Engineer: The target is a bacterial RNA polymerase sigma factor.

Target sequence: MTVADLYEAFEEKLHRFAARLTRDPHTADDLVQETFIRAMAHLDLLGQLNDPQRSAYLHRVLKNLFVDQQLTRQREQALVERLTLETPSATCPAEEVMSPNLFERVPDRYRELLEKRYVLGMTGEEIARELGIPAATVRSRLHLAIKQLRAHKTRYL

Starting binder: QEYYDDLLEFFEEGKEYYKENNPEDADEIEEMFEELKELLIDNDDDFDEFDTEFFELFDLFQDFVLQ

Modelled complex:
């Protein structure tokens, strides 16, 4: 398998995906090009995958490149905010967001996961090992739990 | 609206692949797909639609597909 084969098969879909993420055609072009450059280091792996798996791999590479750009900006902004908000951190809503009262309006099964993840600081993989379920299931259920917190917040707050 | 179809098509292909290979977990990938669809439809007004929640769900979805 060659990078030309991957490019011909996936470039159009990757570009539409990147254009949606960035809303800037020049940034989208750059991300797509970098994605295929990164894929050249992994052609043996990609050759062993099927097309849905290749698509998933390439979209993840592109998404990670985009997130790295966003994360760099967010880290710089968050550092500035922490340095300027050091006194207000005593009134920081982070503990309020993670207070046990926030969890009382979600089903008990989600409450346990939220407490393990956000109060006890466990990783999804640690929670998965403890509960005997796949890590991907833990992450999906945590996502659904957060969605229910937002729905209850809107409805009752 | 039409650009959501392109993104959803990508996720749907991954969902169907995963269901064919892991029918016992089909409910989880279906729920993740519906959540991705909701995020894309409900958050088309600003750039916030691609926050931490979306990227976490993206990674969860891709973890299933690449398993």
């Amino acid at each position: 398998m060659t990078v030309a084969d991957l490019y011909e098969a996936f470039e159009e879909k990757l570009h539409r995906f990147a254009a949606r993420l960035t809303r800037d055609p020049h940034t989208a072009d750059d991300l797509v090009q970098e994605t295929f450059i990164r894929a050249m280091a992994h052609l043996d792996l990609l050759g062993q995958l099927n097309d849905p798996q290749r698509s998933a791999y390439l979209h993840r590479v592109l998404k990670n490149l985009f997130v790295d750009q966003q994360l760099t900006r967010q880290r710089e902004q968050a550092l500035v905010e922490r340095l300027t908000l050091e006194t207000p951190s005593a009134t920081c809503p982070a503990e309020e967001v993670m207070s046990p009262n926030l969890f009382e309006r979600v089903p008990d099964r989600y409450r346990e996961l939220l407490e393990k993840r956000y109060v006890l600081g466990m990783t999804g993989e640690e929670i998965a090992r403890e509960l005997g379920i796949p890590a991907a299931t833990v992450r999906s259920r945590l996502h659904l739990a957060i969605k229910q917190l937002r729905a209850h917040k809107t409805r009752y707050l | 609206q039409e650009y959501y179809d392109d993104l959803l098509e990508f996720f749907e292909e991954g969902k169907e692949y995963y269901k064919e290979n892991n029918p016992e977990d089909a409910d989880e990938i279906e729920e993740m797909f519906e959540e991705l669809k909701e995020l894309l439809i409900d958050n088309d007004d600003d750039f916030d639609e691609f926050d931490t929640e979306f990227f976490e769900l993206f990674d969860l979805f891709q973890d299933f597909v690449l398993q």

Analyst: All structures and binding effects here are model predictions, and experiments might show otherwise.

Engineer: The first trial is Y3F, in the binder's first helix, where Y3 grazes target R20. Does it bind more tightly or more loosely?

Analyst: Far more tightly, by prediction, so it becomes the parent sequence. F3 packs against R20, and the pose shifts, bringing binder E28, E31 and M32 onto target H143. Losing the hydroxyl may let the side chain settle closer to R20.

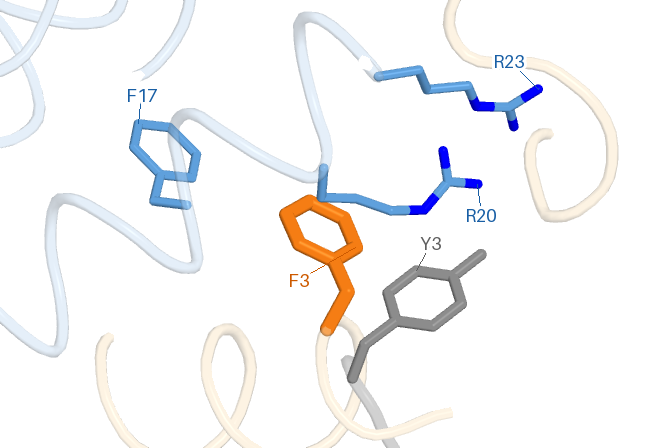
Y3F beside target F17, R20 and R23, with the old side chain gray, the new one orange and target residues blue. The close-ups each come from a single predicted structure, whose polar contacts are dashed; the text counts only contacts that most of the models share.

Engineer: Binder D59, in the third helix, forms salt bridges with target R60 and K63. Does D59Y push affinity up or down?

Analyst: Sharply down in the prediction, with no reliable pose. A bulky, neutral ring probably cannot replace a carboxylate between two positive charges.

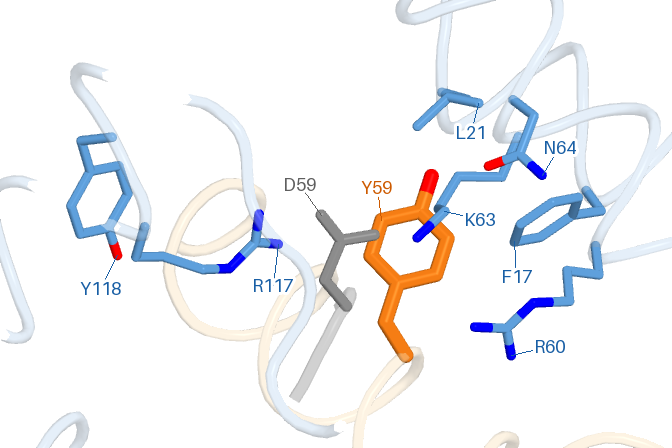
D59Y near target R60 and K63.

Engineer: Binder E35, in the second helix, hydrogen-bonds to and packs against target H143, while binder E56 holds target Y118. How do E35D and E56D change binding?

Analyst: They badly erode predicted binding. D35 keeps the hydrogen bond but loses the packing, while D56 retains Y118 and adds target I146. Reach may matter at position 35, though neither edit is isolated.

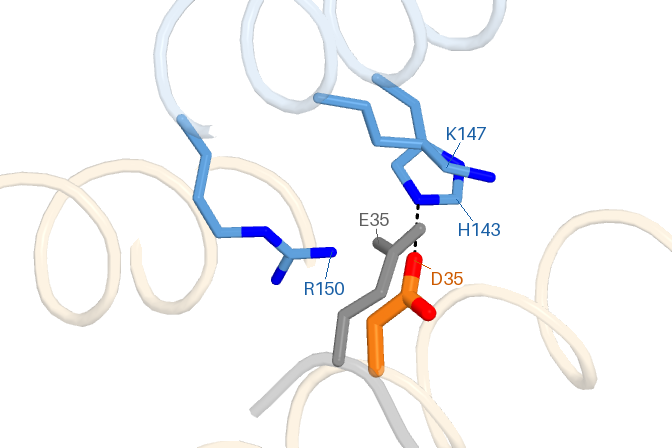
E35D near target H143, K147 and R150.

Engineer: Next come F47G, E49I and F64Q. In the binder's loop, F47 rests on target R20 and E49 has no steady partner; binder F64 rests on target R139. How is the favourability of binding affected?

Analyst: It is computed to fall. G47 and I49 make no lasting contact, while Q64 reaches target A136, T137 and S140. The pose shifts, and binder E28 trades target S140 and H143 for R141 and L144, possibly a poorer arrangement.

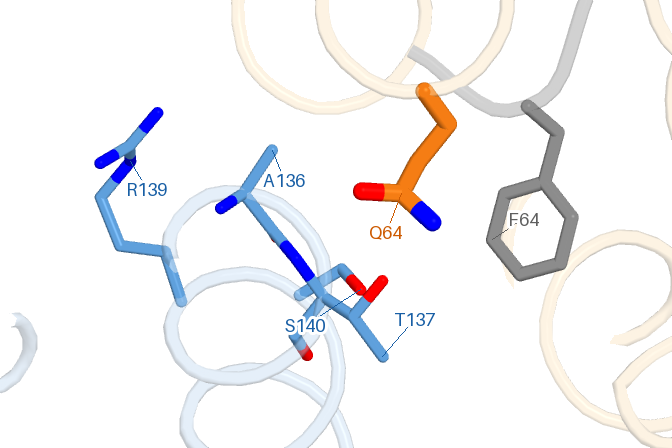
F64Q among target A136, T137, R139 and S140.

Engineer: Binder E35 holds target H143, binder E38 pairs with target R150, and loop residue F50 lacks a steady contact. Is E35L with E38R and F50Y an upgrade or a downgrade?

Analyst: A large predicted downgrade, with no dependable pose. Leucine cannot make the hydrogen bond, and arginine may repel R150, but the blame cannot be divided.

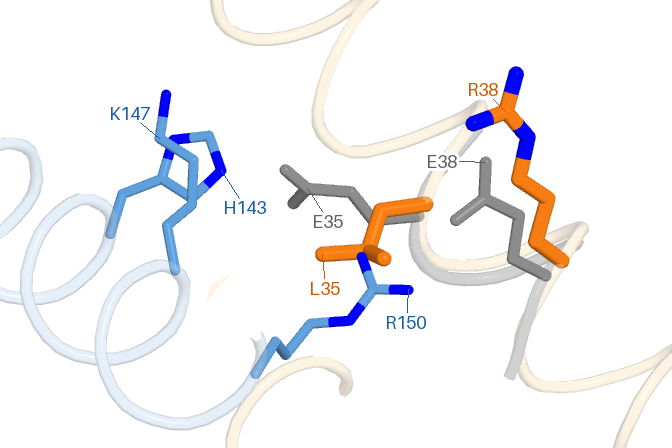
E35L and E38R laid onto the parent's pose, near target H143, K147 and R150.

Engineer: Binder D63 bridges target R60 and R117 and packs against R139. Is D63E tighter or looser?

Analyst: Much looser, the model says, and it finds no convincing pose. The charge is unchanged, so one extra methylene probably misplaces the carboxylate among these arginines.

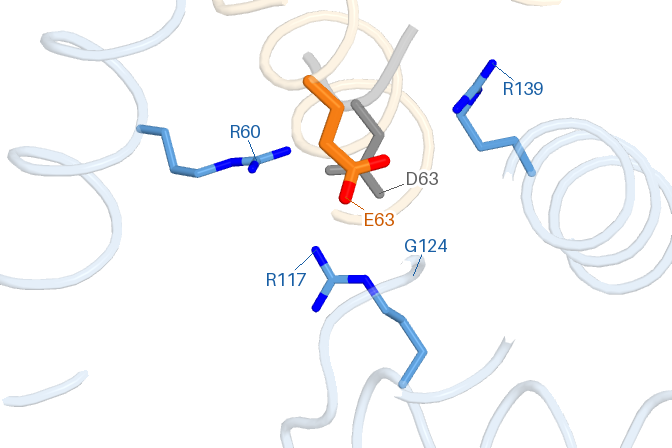
D63E laid onto the parent's pose, among target R60, R117 and R139.

Engineer: Binder F55 packs against target K63, F66 and V67, binder L57 against target I146, and binder F64 against target R139. Which way do F55V, L57I and F64Q move affinity?

Analyst: Steeply down, as modelled, leaving no trustworthy pose. Valine may underfill the ring's site, and two beta-branched residues could weaken the helix, though F64Q may also contribute.

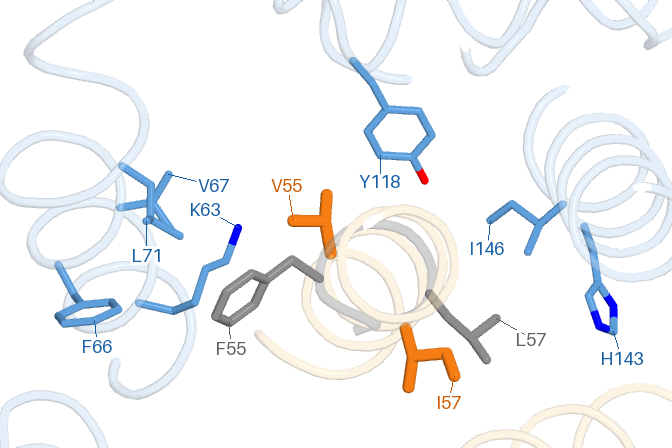
F55V and L57I laid onto the parent's pose, near target K63, F66, V67 and I146.

Engineer: Binder L7 touches target F17, binder E35 holds target H143, and binder E53 pairs with target R150 and K153. What do L7Y, E35R and E53R do?

Analyst: They severely erode computed binding, and no clear pose emerges. Two acids become arginines facing a positive surface, so repulsion is plausible; the tyrosine's part is unknown.

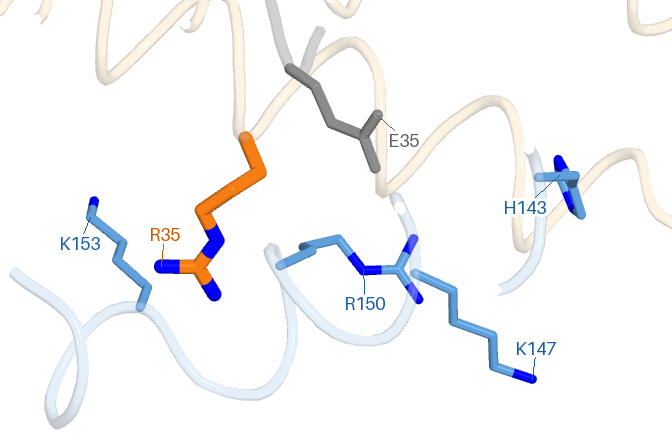
E35R near target H143, K147, R150 and K153.

Engineer: Binder L66, near the C-terminus, nestles against target Q53, A56 and Y57. How does L66F affect favourability?

Analyst: It drops greatly in the prediction, without a credible pose. The rigid, larger ring probably does not fit where leucine does.

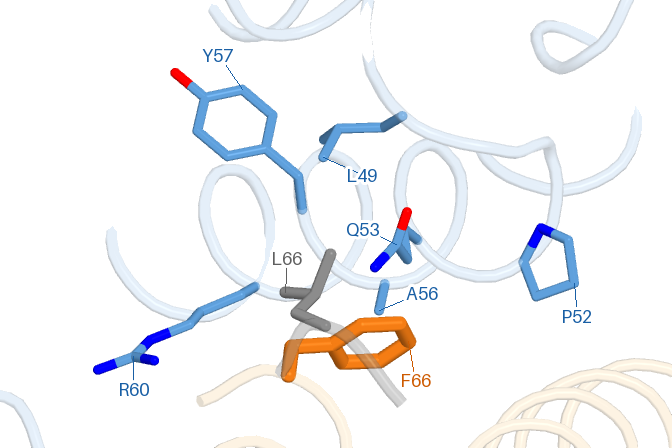
L66F near target Q53, A56 and Y57.

Engineer: Binder E2 has no steady partner, and binder F47 rests on target R20. Are E2G and F47G an upgrade or a downgrade?

Analyst: A predicted upgrade, and both enter the parent sequence. G2 makes no lasting contact and G47 only brushes target R23, so contacts do not explain the gain. F47G also appears in an earlier losing combination, so its own effect is uncertain.

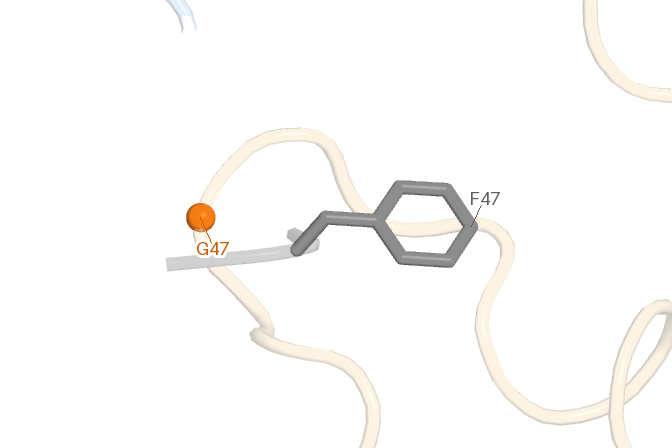
F47G, with the old binder laid onto the new pose and no target residue close enough to draw.

Engineer: Binder E13 skims target K13 and P52, and binder E28 hydrogen-bonds to target S140 and H143. Tighter or looser with E13G and E28D?

Analyst: Far looser, by prediction. G13 loses touch, and D28 turns to target R109, Y110 and R141. The pose shifts, taking binder E31, M32 and E35 out of their packing with H143. The new salt bridges apparently cannot compensate, and glycine may also loosen the first helix.

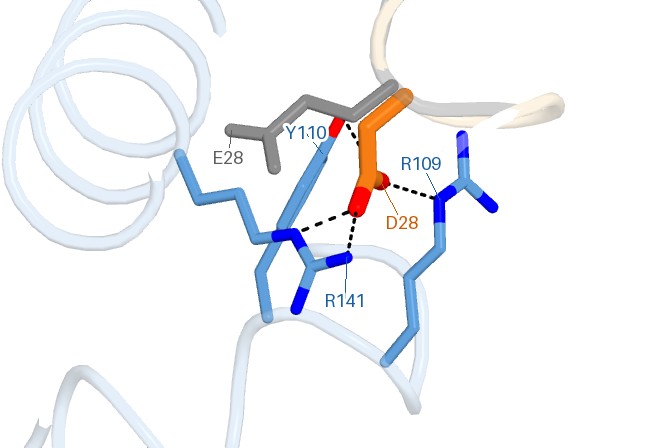
E28D near target R109, Y110 and R141, with the old binder laid onto the new pose.

Engineer: Now L7M, Y17W and N43V. Binder L7 touches target F17, binder Y17 packs against target N50, P52 and Q53 with two hydrogen bonds, and binder N43 grazes target R20. Up or down?

Analyst: Predicted affinity goes up, and all three join the parent sequence. M7 and V43 keep the old contacts, while W17 keeps the packing without the hydrogen bonds. A broader ring may suit that patch, but no edit can be credited alone.

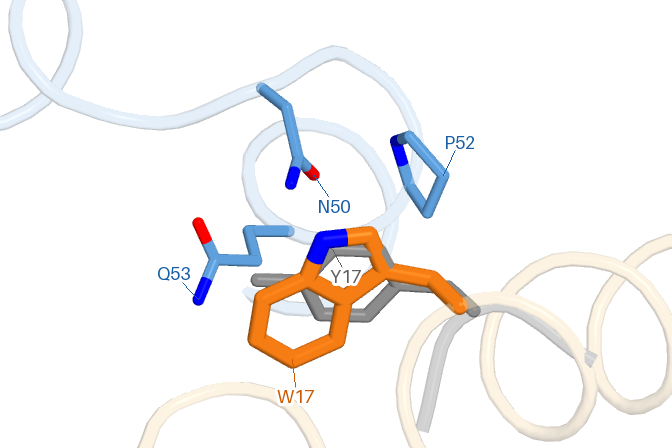
Y17W against target N50, P52 and Q53.

Engineer: Binder D44 brushes target R20, binder F55 packs against target L21, K63, F66 and V67, and binder Q62 touches target A56. How do D44E, F55Y and Q62I change binding?

Analyst: They leave predicted binding about as is, so the parent sequence stays. E44 forms a salt bridge with R20, Y55 loses F66, and I62 adds target R60. Gains and losses may cancel.

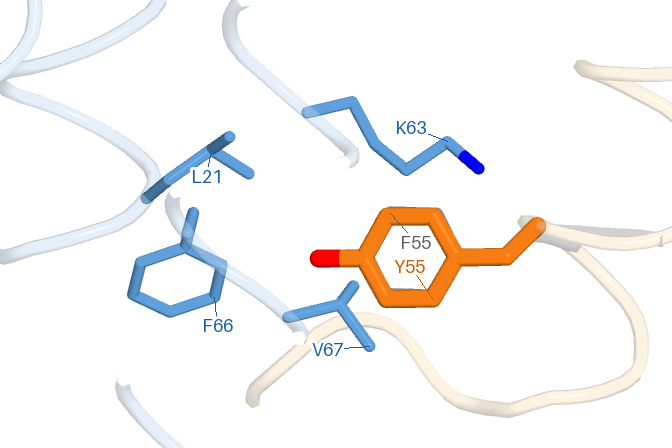
F55Y near target L21, K63, F66 and V67.

Engineer: What happens to favourability with only F55Y and Q62I, replacing those same contacts?

Analyst: It is essentially unaffected in the model, and neither is kept. Y55 holds only target L21 and K63, while I62 again reaches target R60. Binder D44 now pairs with target R20 itself, suggesting D44E adds little.

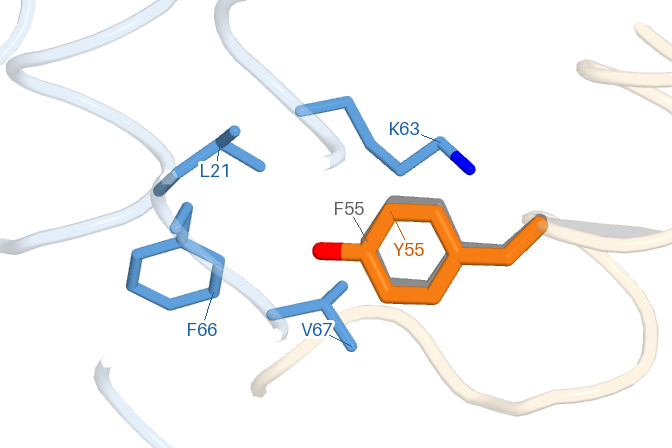
F55Y beside target L21, K63, F66 and V67.

Engineer: Binder L60 packs against target R139, L142, H143 and I146, and binder Q62 against target A56. Upgrade or downgrade for L60Q with Q62I?

Analyst: A sideways move, by prediction, so the parent sequence stands. Q60 keeps only R139, adding a hydrogen bond to its backbone, and I62 adds target R60. These may offset the lost hydrophobic packing.

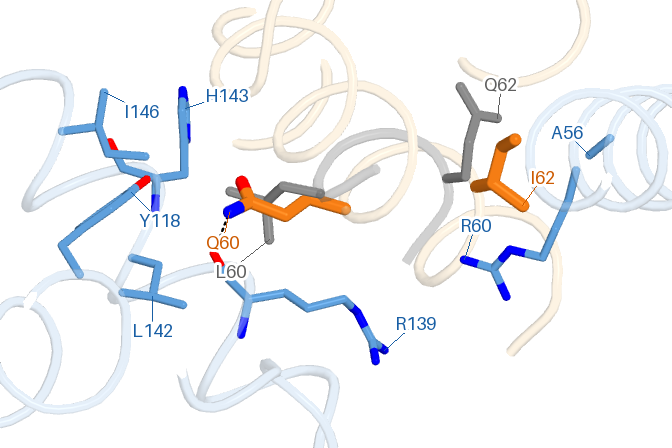
L60Q and Q62I near target A56, R60, R139, L142, H143 and I146.

Engineer: Binder D6 pairs with target R16, binder E53 with target R150 and K153, and binder F55 covers the patch around target F66. Tighter or looser with D6F, E53S and F55L?

Analyst: Much looser, as computed, with no settled pose. Two salt-bridging acids and an aromatic ring disappear together, and any of those losses could matter.

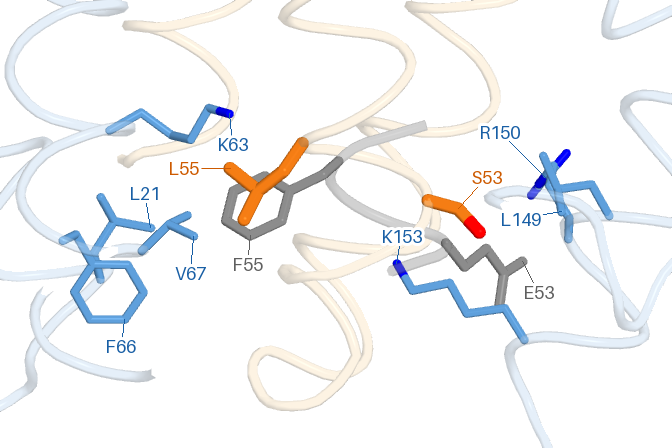
F55L and E53S near target L21, F66, R150 and K153.

Engineer: Binder F3 packs against target F17 and R20, binder K37 lacks a steady partner, and binder Q62 touches target A56. Do F3D, K37E and Q62I push affinity up or down?

Analyst: Neither direction, the prediction suggests, and none is kept. D3 retains R20, E37 finds no partner, and I62 adds target R60. Binder M7 spreads onto target R20 and L21, perhaps covering for the missing ring.

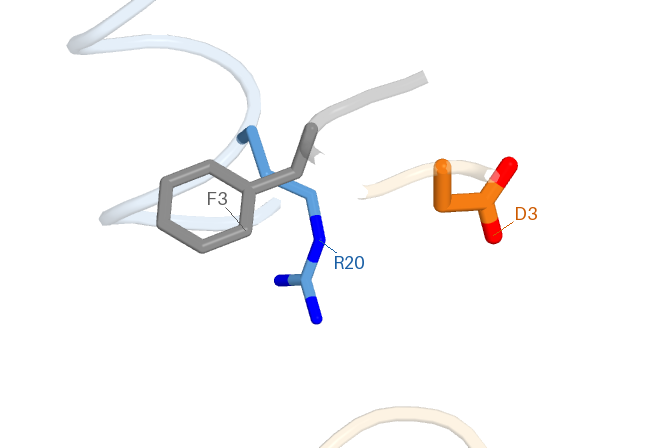
F3D beside target R20, with the old binder laid onto the new pose.

Engineer: Which design is best overall?

Analyst: The one carrying E2G, Y3F, L7M, Y17W, N43V and F47G, predicted to bind far better than the start.

Final binder: QGFYDDMLEFFEEGKEWYKENNPEDADEIEEMFEELKELLIDVDDDGDEFDTEFFELFDLFQDFVLQ

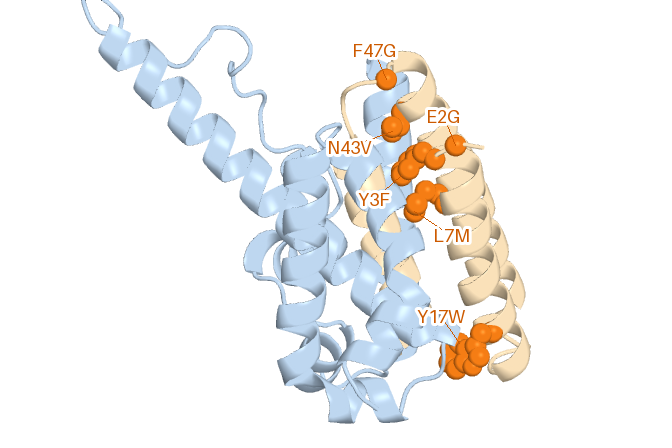
The final complex, with the target pale blue, the binder pale orange and changed side chains as orange spheres.

Engineer: What does this target want from a binder?

Analyst: The predictions favor well-placed acids facing its positive surface. Single edits make the clearest case: keep binder D59 against target R60 and K63, short D63 against target R60 and R117, and leucine at 66 against target Q53, A56 and Y57. Phenylalanine beats tyrosine at binder position 3, though a ring may not be essential there.

Combined edits suggest keeping full-length glutamates at binder 28 and 35 for target H143, acids at 6, 38 and 53 for target R16, R150 and K153, and aromatic rings at 17 and 55. Binder positions 60 and 62 seem more forgiving. Avoid positive charges facing R150, extra bulk at 59, 63 or 66, and new contacts that pull the second helix off H143.